Changing side chains on a nanobody designed against unc-89

The starting design was a 125-residue nanobody that sat with its CDR3 loop along a strand of the target and its CDR2 against the neighboring surface. The target was annotated as muscle M-line assembly protein unc-89 and may represent a single domain. All structures and binding changes came from a computational model assessing predicted interfaces, and none was measured.

Target sequence: MRLLAVVSKLTGVSTTVESSAVTLNAPSIVKLSVARDEISQLTRINQDLMVTLHSGETITIKNFYVTNDLGASQLVWRKAMARYGG

Starting nanobody: QVQLVESGGGSVQAGGSLRLSCAASGRTSSIGLMAWFRQAPGKERENVAVIILPVGKKYYAESVKGRFTISRDNAKNTVYLQMNSLKPEDTAVYYCAAADGALVIDVNSDGIKYWGQGTQVTVSS

Predicted complex (target, then binder):
């Protein structure tokens, strides 16, 4: 299971979810605890987003593509560390 | 360079069952998901079920959840749609579909690259 943080654009409340699925009740910022290179596929199906990781894990975010006056939901992942490689 | 061939369509009375098959051939190693769609007369084509490959994660439209099951034969590039408790509103042409693997796939837009010819399912009351 991967840790998710969901910040509702309606209420501003941040909720932590330790689950492979979450249903959004409002446009939200969904923060994944994984780096971008861990993600193998982002699949839109109807109003839902499925995030597939290279490990084979999937995370389902229902209503991710539902929009209203508050805008659209956003997916954010852990930023890659800057690397010194000169 | 993927070909999809559906089979298993036909006529059945309400409450009955049918099993659709979709055989994929060609350069199938590039496929990232397979799906079933259907189109009833006068309606837009709609997604019914998806299976993400190779992980096997499944998705169903609400109208078929609990009645239809998508599955695959691990030894073949074949997916199935088991349709139980069929209703007259399930009458449609059913299409097998596939997309190449990619970071982003939109199943309900231009993300589907390969389509079968379709197989008719007719459910009479």
């Amino acid at each position: 299971m991967r840790l998710l943080a969901v910040v509702s654009k309606l209420t501003g409340v941040s909720t932590t979810v330790e689950s492979s699925a979450v249903t959004l009740n409002a446009p939200s910022i969904v923060k994944l605890s994984v780096a971008r290179d861990e993600i193998s596929q982002l699949t839109r199906i109807n109003q839902d987003l499925m995030v597939t990781l290279h490990s084979g894990e999937t995370i389902t975010i229902k209503n991710f593509y539902v929009t209203n006056d508050l805008g659209a939901s956003q997916l954010v992942w852990r930023k890659a560390m800057a690397r010194y490689g000169g | 360079q993927v070909q999809l061939v559906e089979s298993g369509g036909g006529s059945v009375q309400a409450g009955g069952s049918l099993r659709l098959s979709c055989a994929a051939s060609g350069r199938t190693s590039s496929i990232g998901l397979m799906a079933w769609f259907r189109q009833a007369p006068g309606k837009e084509r709609e997604n019914v079920a998806v299976i993400i490959l190779p992980v096997g994660k499944k998705y169903y439209a609400e109208s078929v959840k609990g009645r239809f099951t998508i599955s695959r034969d691990n030894a073949k590039n074949t997916v199935y749609l088991q349709m139980n408790s069929l209703k007259p509103e399930d009458t449609a042409v059913y299409y097998c579909a596939a997309a190449d693997g990619a970071l982003v796939i939109d199943v309900n837009s231009d993300g589907i690259k390969y389509w079968g010819q379709g197989t008719q399912v007719t459910v009479s009351s």

Residues are numbered sequentially along each chain, without an antibody scheme. In CDR3, Leu103, Ile105 and Val107 formed backbone-to-backbone hydrogen bonds with target Leu42 and Arg44, while the binder's Asn108 bonded to target Asn46. In CDR2, Val50, Ile52, Val55, Lys57 and Tyr59 covered a patch that included target Thr43, Ile45, Met50 and Gly56. This design served as the initial baseline.

The first mutant combined G32K and V50Y. Binder Gly32 had grazed target Gln41, and binder Val50 had rested on target Ile45. In the model, the pair made the binder far less sticky toward the target. No reliable pose emerged. Either larger side chain may have crowded the interface, but their effects could not be separated.

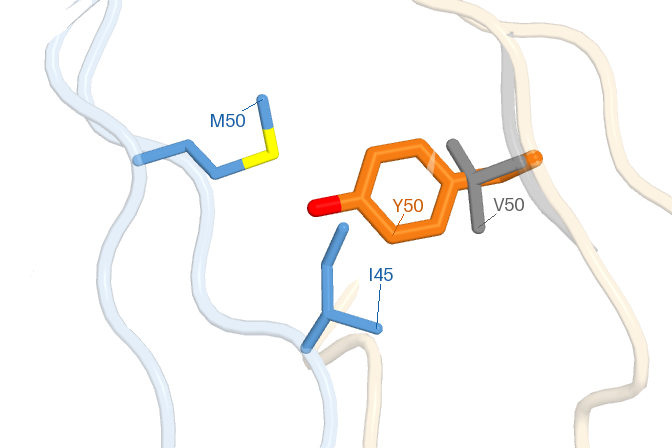
V50Y overlaid on the baseline pose near target Ile45 and Met50, with the old side chain gray, the new one orange and target residues blue. These views use one predicted model apiece and draw its polar contacts as dashes; the text goes by what most predictions agree on, which may be fewer bonds.

L103G removed the side chain from a residue whose backbone bonded to target Leu42. For this mutant, predicted association was strongly disfavored relative to the baseline. The model could not place it with confidence. Glycine can make the same backbone bond, but its flexibility may have made the loop harder to hold in shape.

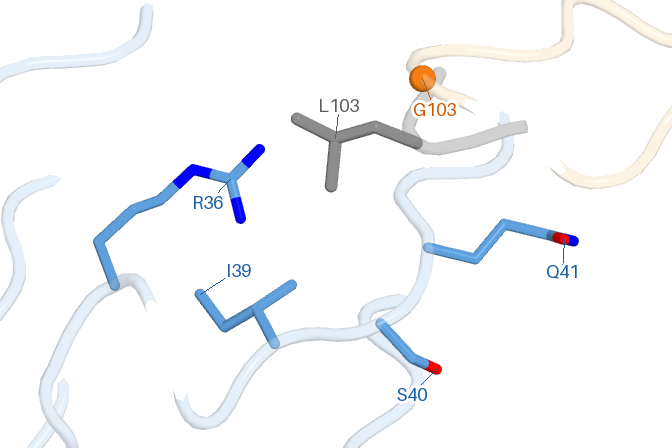
L103G beside target Arg36, Ile39, Ser40 and Gln41.

V50Q and D106N changed residues that had lain against target Ile45 and Arg44, respectively. The computed binding outlook was strongly negative. There was no dependable pose to inspect, though polar glutamine would plausibly be a poor partner for a hydrophobic isoleucine.

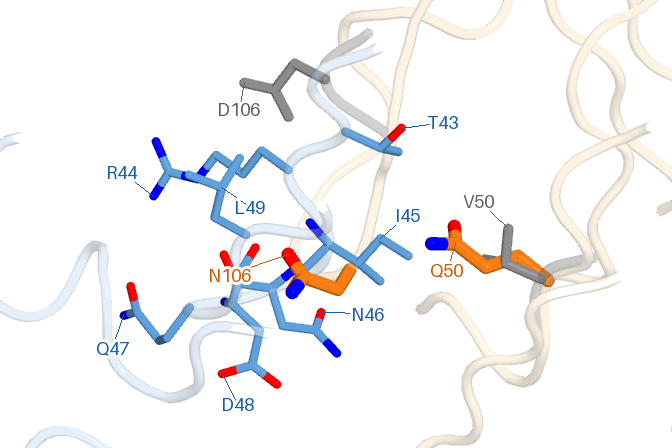
V50Q and D106N overlaid on the baseline pose along target Thr43 through Leu49.

The next mutant carried Y59I and D106E. The tyrosine had touched target Ile45, Asp48 and Met50 and hydrogen-bonded to target Asn46, while the aspartate had met target Arg44. The bottom line was essentially unchanged predicted binding, so the baseline stayed. Isoleucine kept the contacts with target Ile45 and Met50, and glutamate still met the arginine. Binder Asn108 lost some contact with target Asn46, while binder Val55 reached target Thr52. Preserving hydrophobic packing may have been enough.

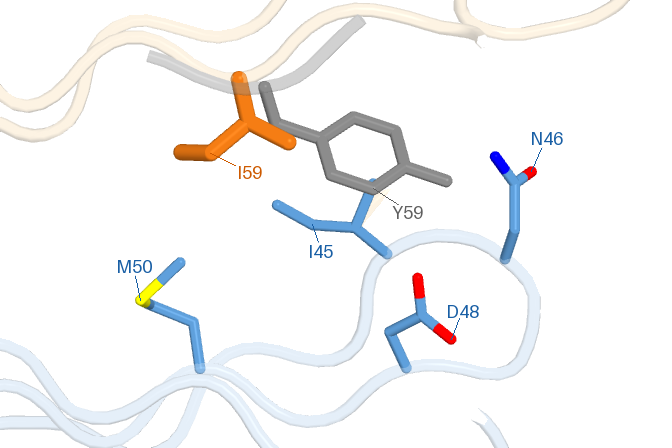
Y59I among target Ile45, Asn46, Asp48 and Met50.

K57S shortened a lysine that had stretched across target Met50 and Thr58. The change made the modelled binder stickier, and it entered the baseline. Serine hydrogen-bonded to the backbone of target Gly56. Elsewhere, the backbone of binder Gly32 bonded to target Gln41, and binder Asn47 and Ile52 gained contacts with target Ile45 and Gln41, respectively, although binder Tyr59 lost its bond to target Asn46. A small polar residue apparently let the surfaces settle together more closely.

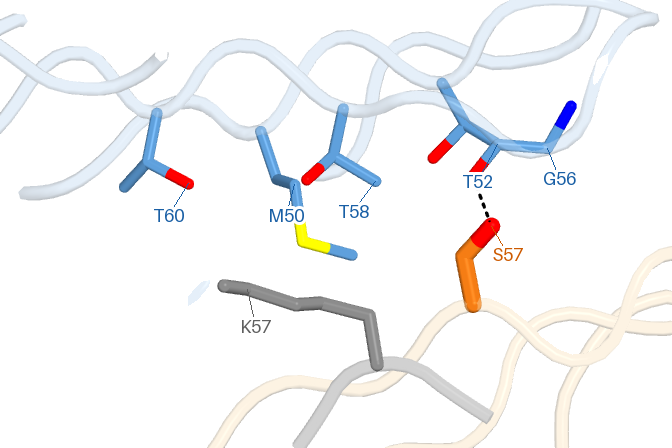
K57S near target Met50, Thr52, Gly56 and Thr58.

S57Q then replaced the serine that bonded to target Gly56. With glutamine there, computed association fell far behind the baseline. The new side chain touched target Met50 and Thr58 and even hydrogen-bonded to the latter, but the recently gained contacts of binder Gly32, Asn47 and Ile52 vanished. Like lysine, glutamine seemed too long for the closer fit.

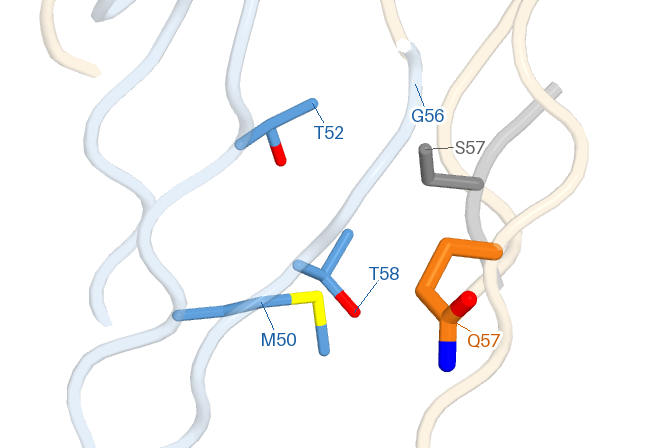
S57Q facing target Met50, Thr52, Gly56 and Thr58.

K58T altered the neighboring lysine, which had only brushed target Met50. The predicted outlook was neutral, and the baseline was retained. Threonine made equally marginal contact, suggesting that this side chain contributed little to the interface.

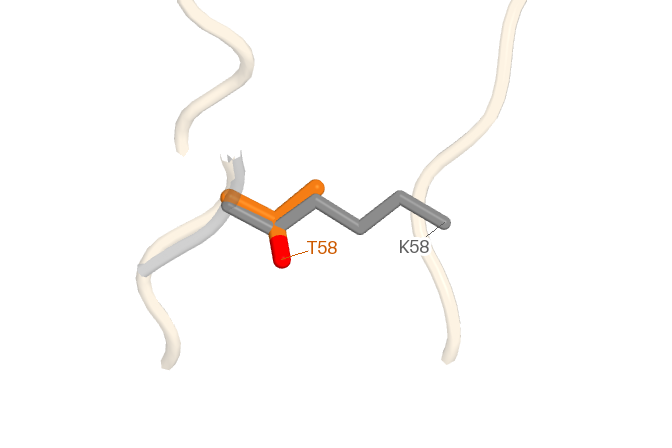
K58T, with no target residue close enough to be drawn.

L33I, V55L and L103G came together. Binder Leu33 had skimmed target Gln41 and Thr43, binder Val55 had touched target Gly56, and binder Leu103 had paired with the backbone of target Leu42. The result was much poorer predicted binding. The new Leu55 added contact with target Ser55, but the new Gly103 bonded to target Gln41 in place of its usual partner, and binder Gly32 and Ile52 lost contacts. The glycine was the likeliest cause, having been damaging alone.

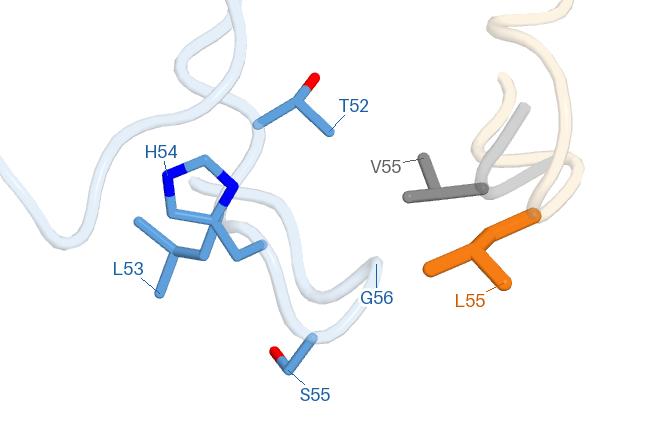
V55L beside target Thr52 through Gly56.

L103V and V104I exchanged hydrophobic residues at two positions that met target Leu42, the first through its backbone and the second through packing. They left the binder less sticky in the model. Both contacts survived, but binder Gly32 lost its bond to target Gln41 and binder Ile52 left target Thr52. Small differences in CDR3 shape may have shifted the other loops.

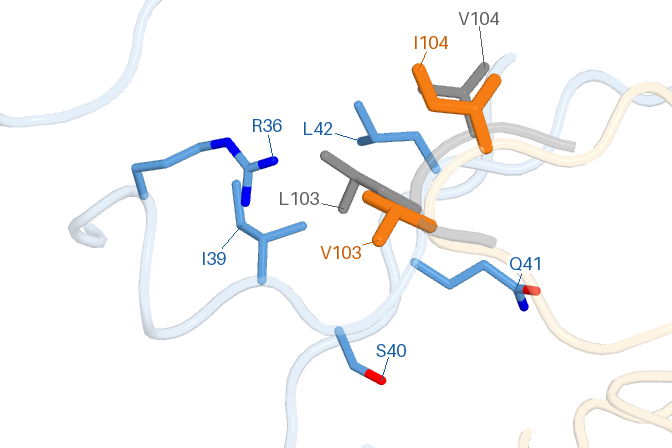
L103V and V104I near target Arg36 and Ile39 through Leu42.

Another mutant combined S57K, L103G and N108S, at positions that had hydrogen-bonded to target Gly56, Leu42 and Asn46, respectively. Its predicted association was heavily disfavored against the baseline. Lysine leaned on target Thr58, glycine scarcely reached target Leu42, and the new Ser108 had no lasting contact. Two of these residues had already fared poorly in single comparisons, so the cost of N108S remained unknown.

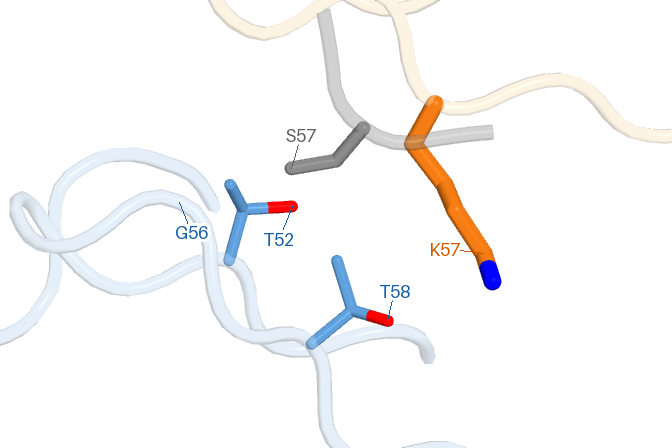
S57K near target Thr52, Gly56 and Thr58.

G32S added a small side chain where the binder's backbone bonded to target Gln41. The modelled outlook was negative. The bond persisted, and binder Leu103 even gained contact with the same glutamine, so the contacts did not explain the decline. CDR1 may have preferred a backbone shape that glycine adopts more easily.

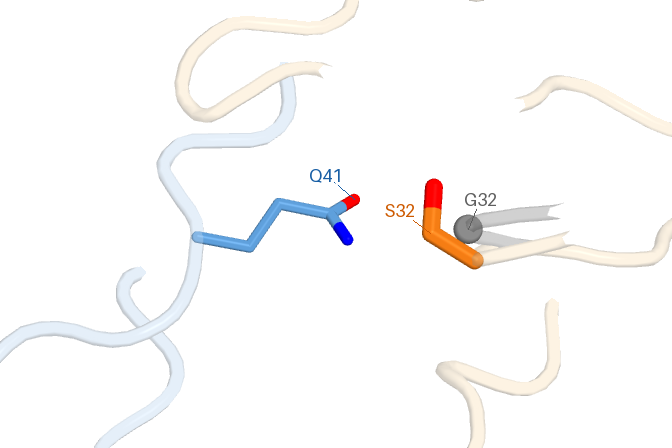
G32S next to target Gln41.

L103I, V104T and I105L changed a stretch that had paired with the backbone of target Leu42 and Arg44 and nestled against target Gln41 and Leu42. On balance, predicted binding was poorer. Those local contacts all remained, yet binder Gly32 and Ile52 again lost their holds on target Gln41 and Thr52. As with L103V and V104I, reshaping this stretch seemed to disturb the fit farther away.

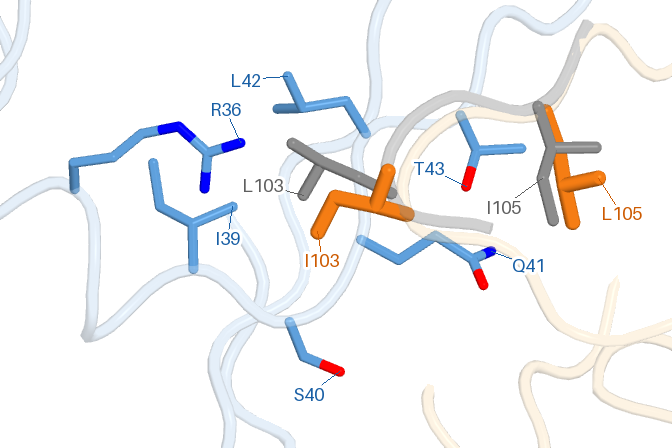
L103I and I105L along target Arg36 and Ile39 through Thr43.

V55T, A102Y and V107D were tried next. Binder Val55 had touched target Gly56, binder Ala102 had grazed target Gln41, and binder Val107 had bonded to the backbone of target Arg44 while resting on target Ile45. Together they rendered the modelled binder far less sticky. No trustworthy pose was found. Placing a charge against the isoleucine was a plausible cause, though the bulky tyrosine or the polar threonine could also have contributed.

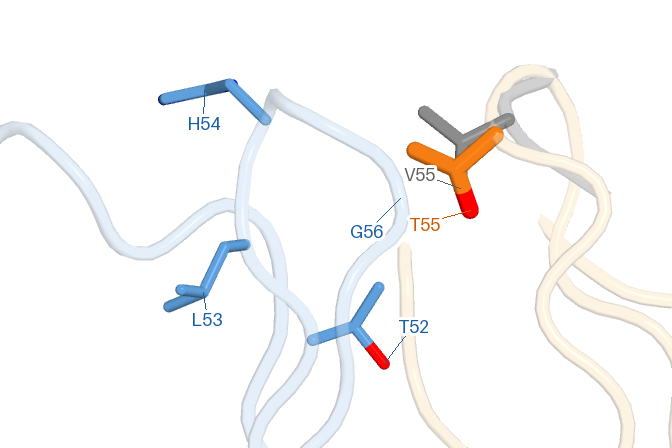
V55T overlaid on the baseline pose near target Thr52, Leu53, His54 and Gly56.

K58T returned alongside V104F. The lysine had made glancing contact with target Met50, and the valine had sat against target Leu42. For this mutant, predicted association was favored over the baseline, and both changes were carried forward. Each new residue kept the same partner. Since K58T alone had been neutral, phenylalanine probably supplied the gain, perhaps by covering more of the hydrophobic leucine.

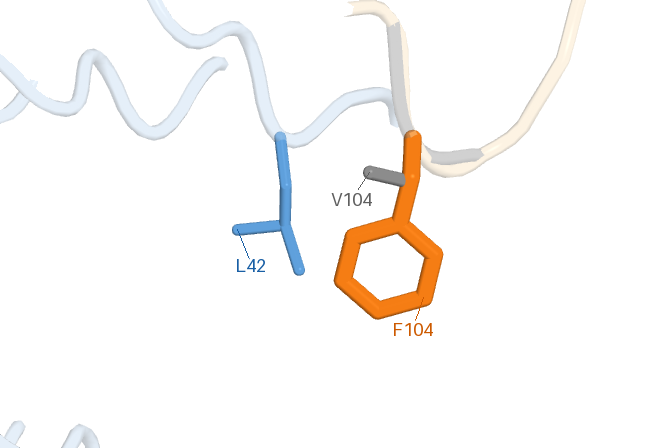
V104F against target Leu42.

S57K, L103G and N108S were then applied to this new baseline, again replacing hydrogen-bond partners of target Gly56, Leu42 and Asn46. The computed outlook was negative, and the changes were dropped. This time glycine kept the backbone bond, but lysine returned to target Met50 and Thr58, the new Ser108 found no stable partner, and binder Gly32, Asn47 and Ile52 lost contacts. The penalty was milder than before, possibly because binder Phe104 steadied the loop.

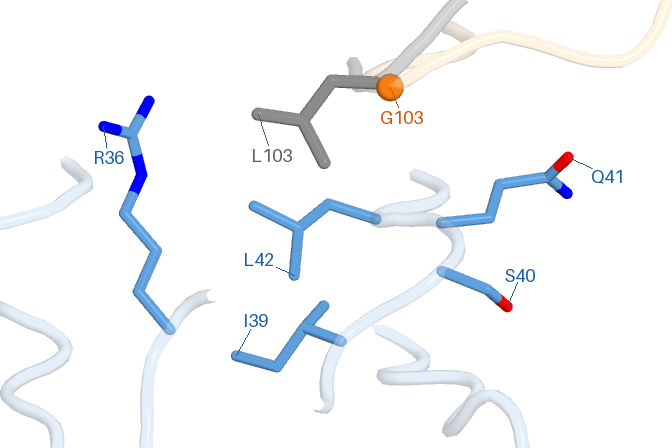
L103G near target Arg36 and Ile39 through Leu42.

I31L, D100R and D106N were made together. Binder Ile31 and Asp100 had no persistent target contact, while binder Asp106 had lain against target Arg44. The bottom line was improved predicted binding, and all three joined the baseline. The new Leu31 and Arg100 still lacked steady partners, asparagine kept the contact with target Arg44, and binder Asn108 lost its hydrogen bonds to target Asn46. These contacts did not explain the gain, and no single change could be credited. The tolerance of D106N here did suggest that V50Q had caused the earlier pair's decline.

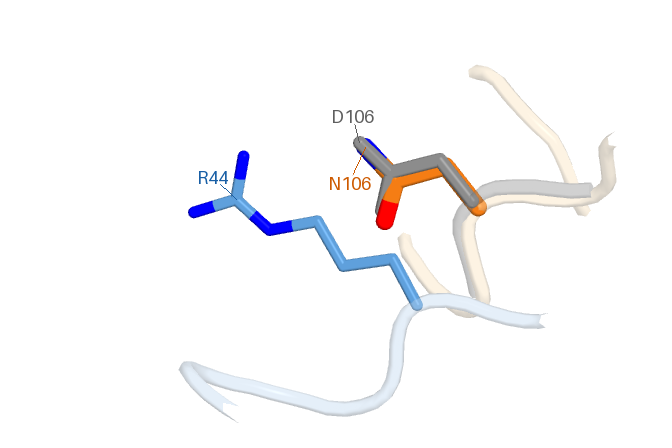
D106N beside target Arg44.

This mutant was the best design overall, carrying I31L, K57S, K58T, D100R, V104F and D106N. Its interface was modelled with confidence, and its predicted binding was far better than that of the starting nanobody.

Final nanobody: QVQLVESGGGSVQAGGSLRLSCAASGRTSSLGLMAWFRQAPGKERENVAVIILPVGSTYYAESVKGRFTISRDNAKNTVYLQMNSLKPEDTAVYYCAAARGALFINVNSDGIKYWGQGTQVTVSS

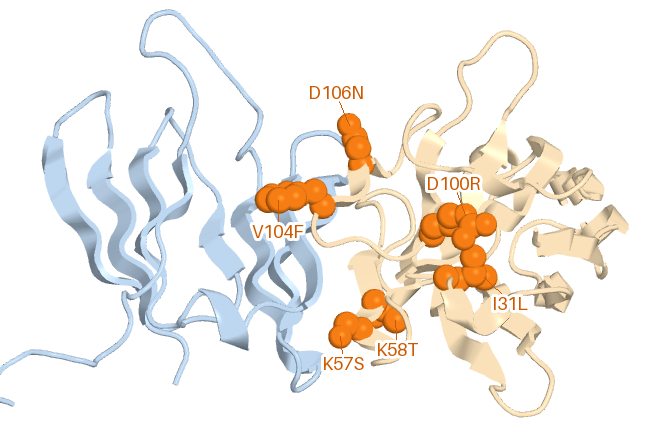
The final complex, with the target pale blue, the binder pale orange and side chains that differ from the start shown as orange spheres.

For this target, the predictions favored a CDR3 that paired its backbone with target Leu42 and Arg44 through binder Leu103, Ile105 and Val107. Hydrophobic side chains completed the fit, with binder Phe104 on target Leu42 and binder Val50, Tyr59 and Val107 around target Ile45. Small residues were preferred at two binder positions: Ser57, bonding to the backbone of target Gly56, and Gly32, bonding to target Gln41. Binder Ile52 and Val55 added packing, and binder Glu62 formed a salt bridge with target Lys62, although its value was never tested. Binder positions 58, 59 and 106 appeared more forgiving, and the last needed no negative charge despite facing an arginine.

The predictions disfavored glycine at binder position 103, long side chains at 57 and even a serine at 32. Less certainly, because the changes came in groups, they also argued against polar or bulky residues at 50, a charge at 107, and rearranged side-chain branching across 103 to 105.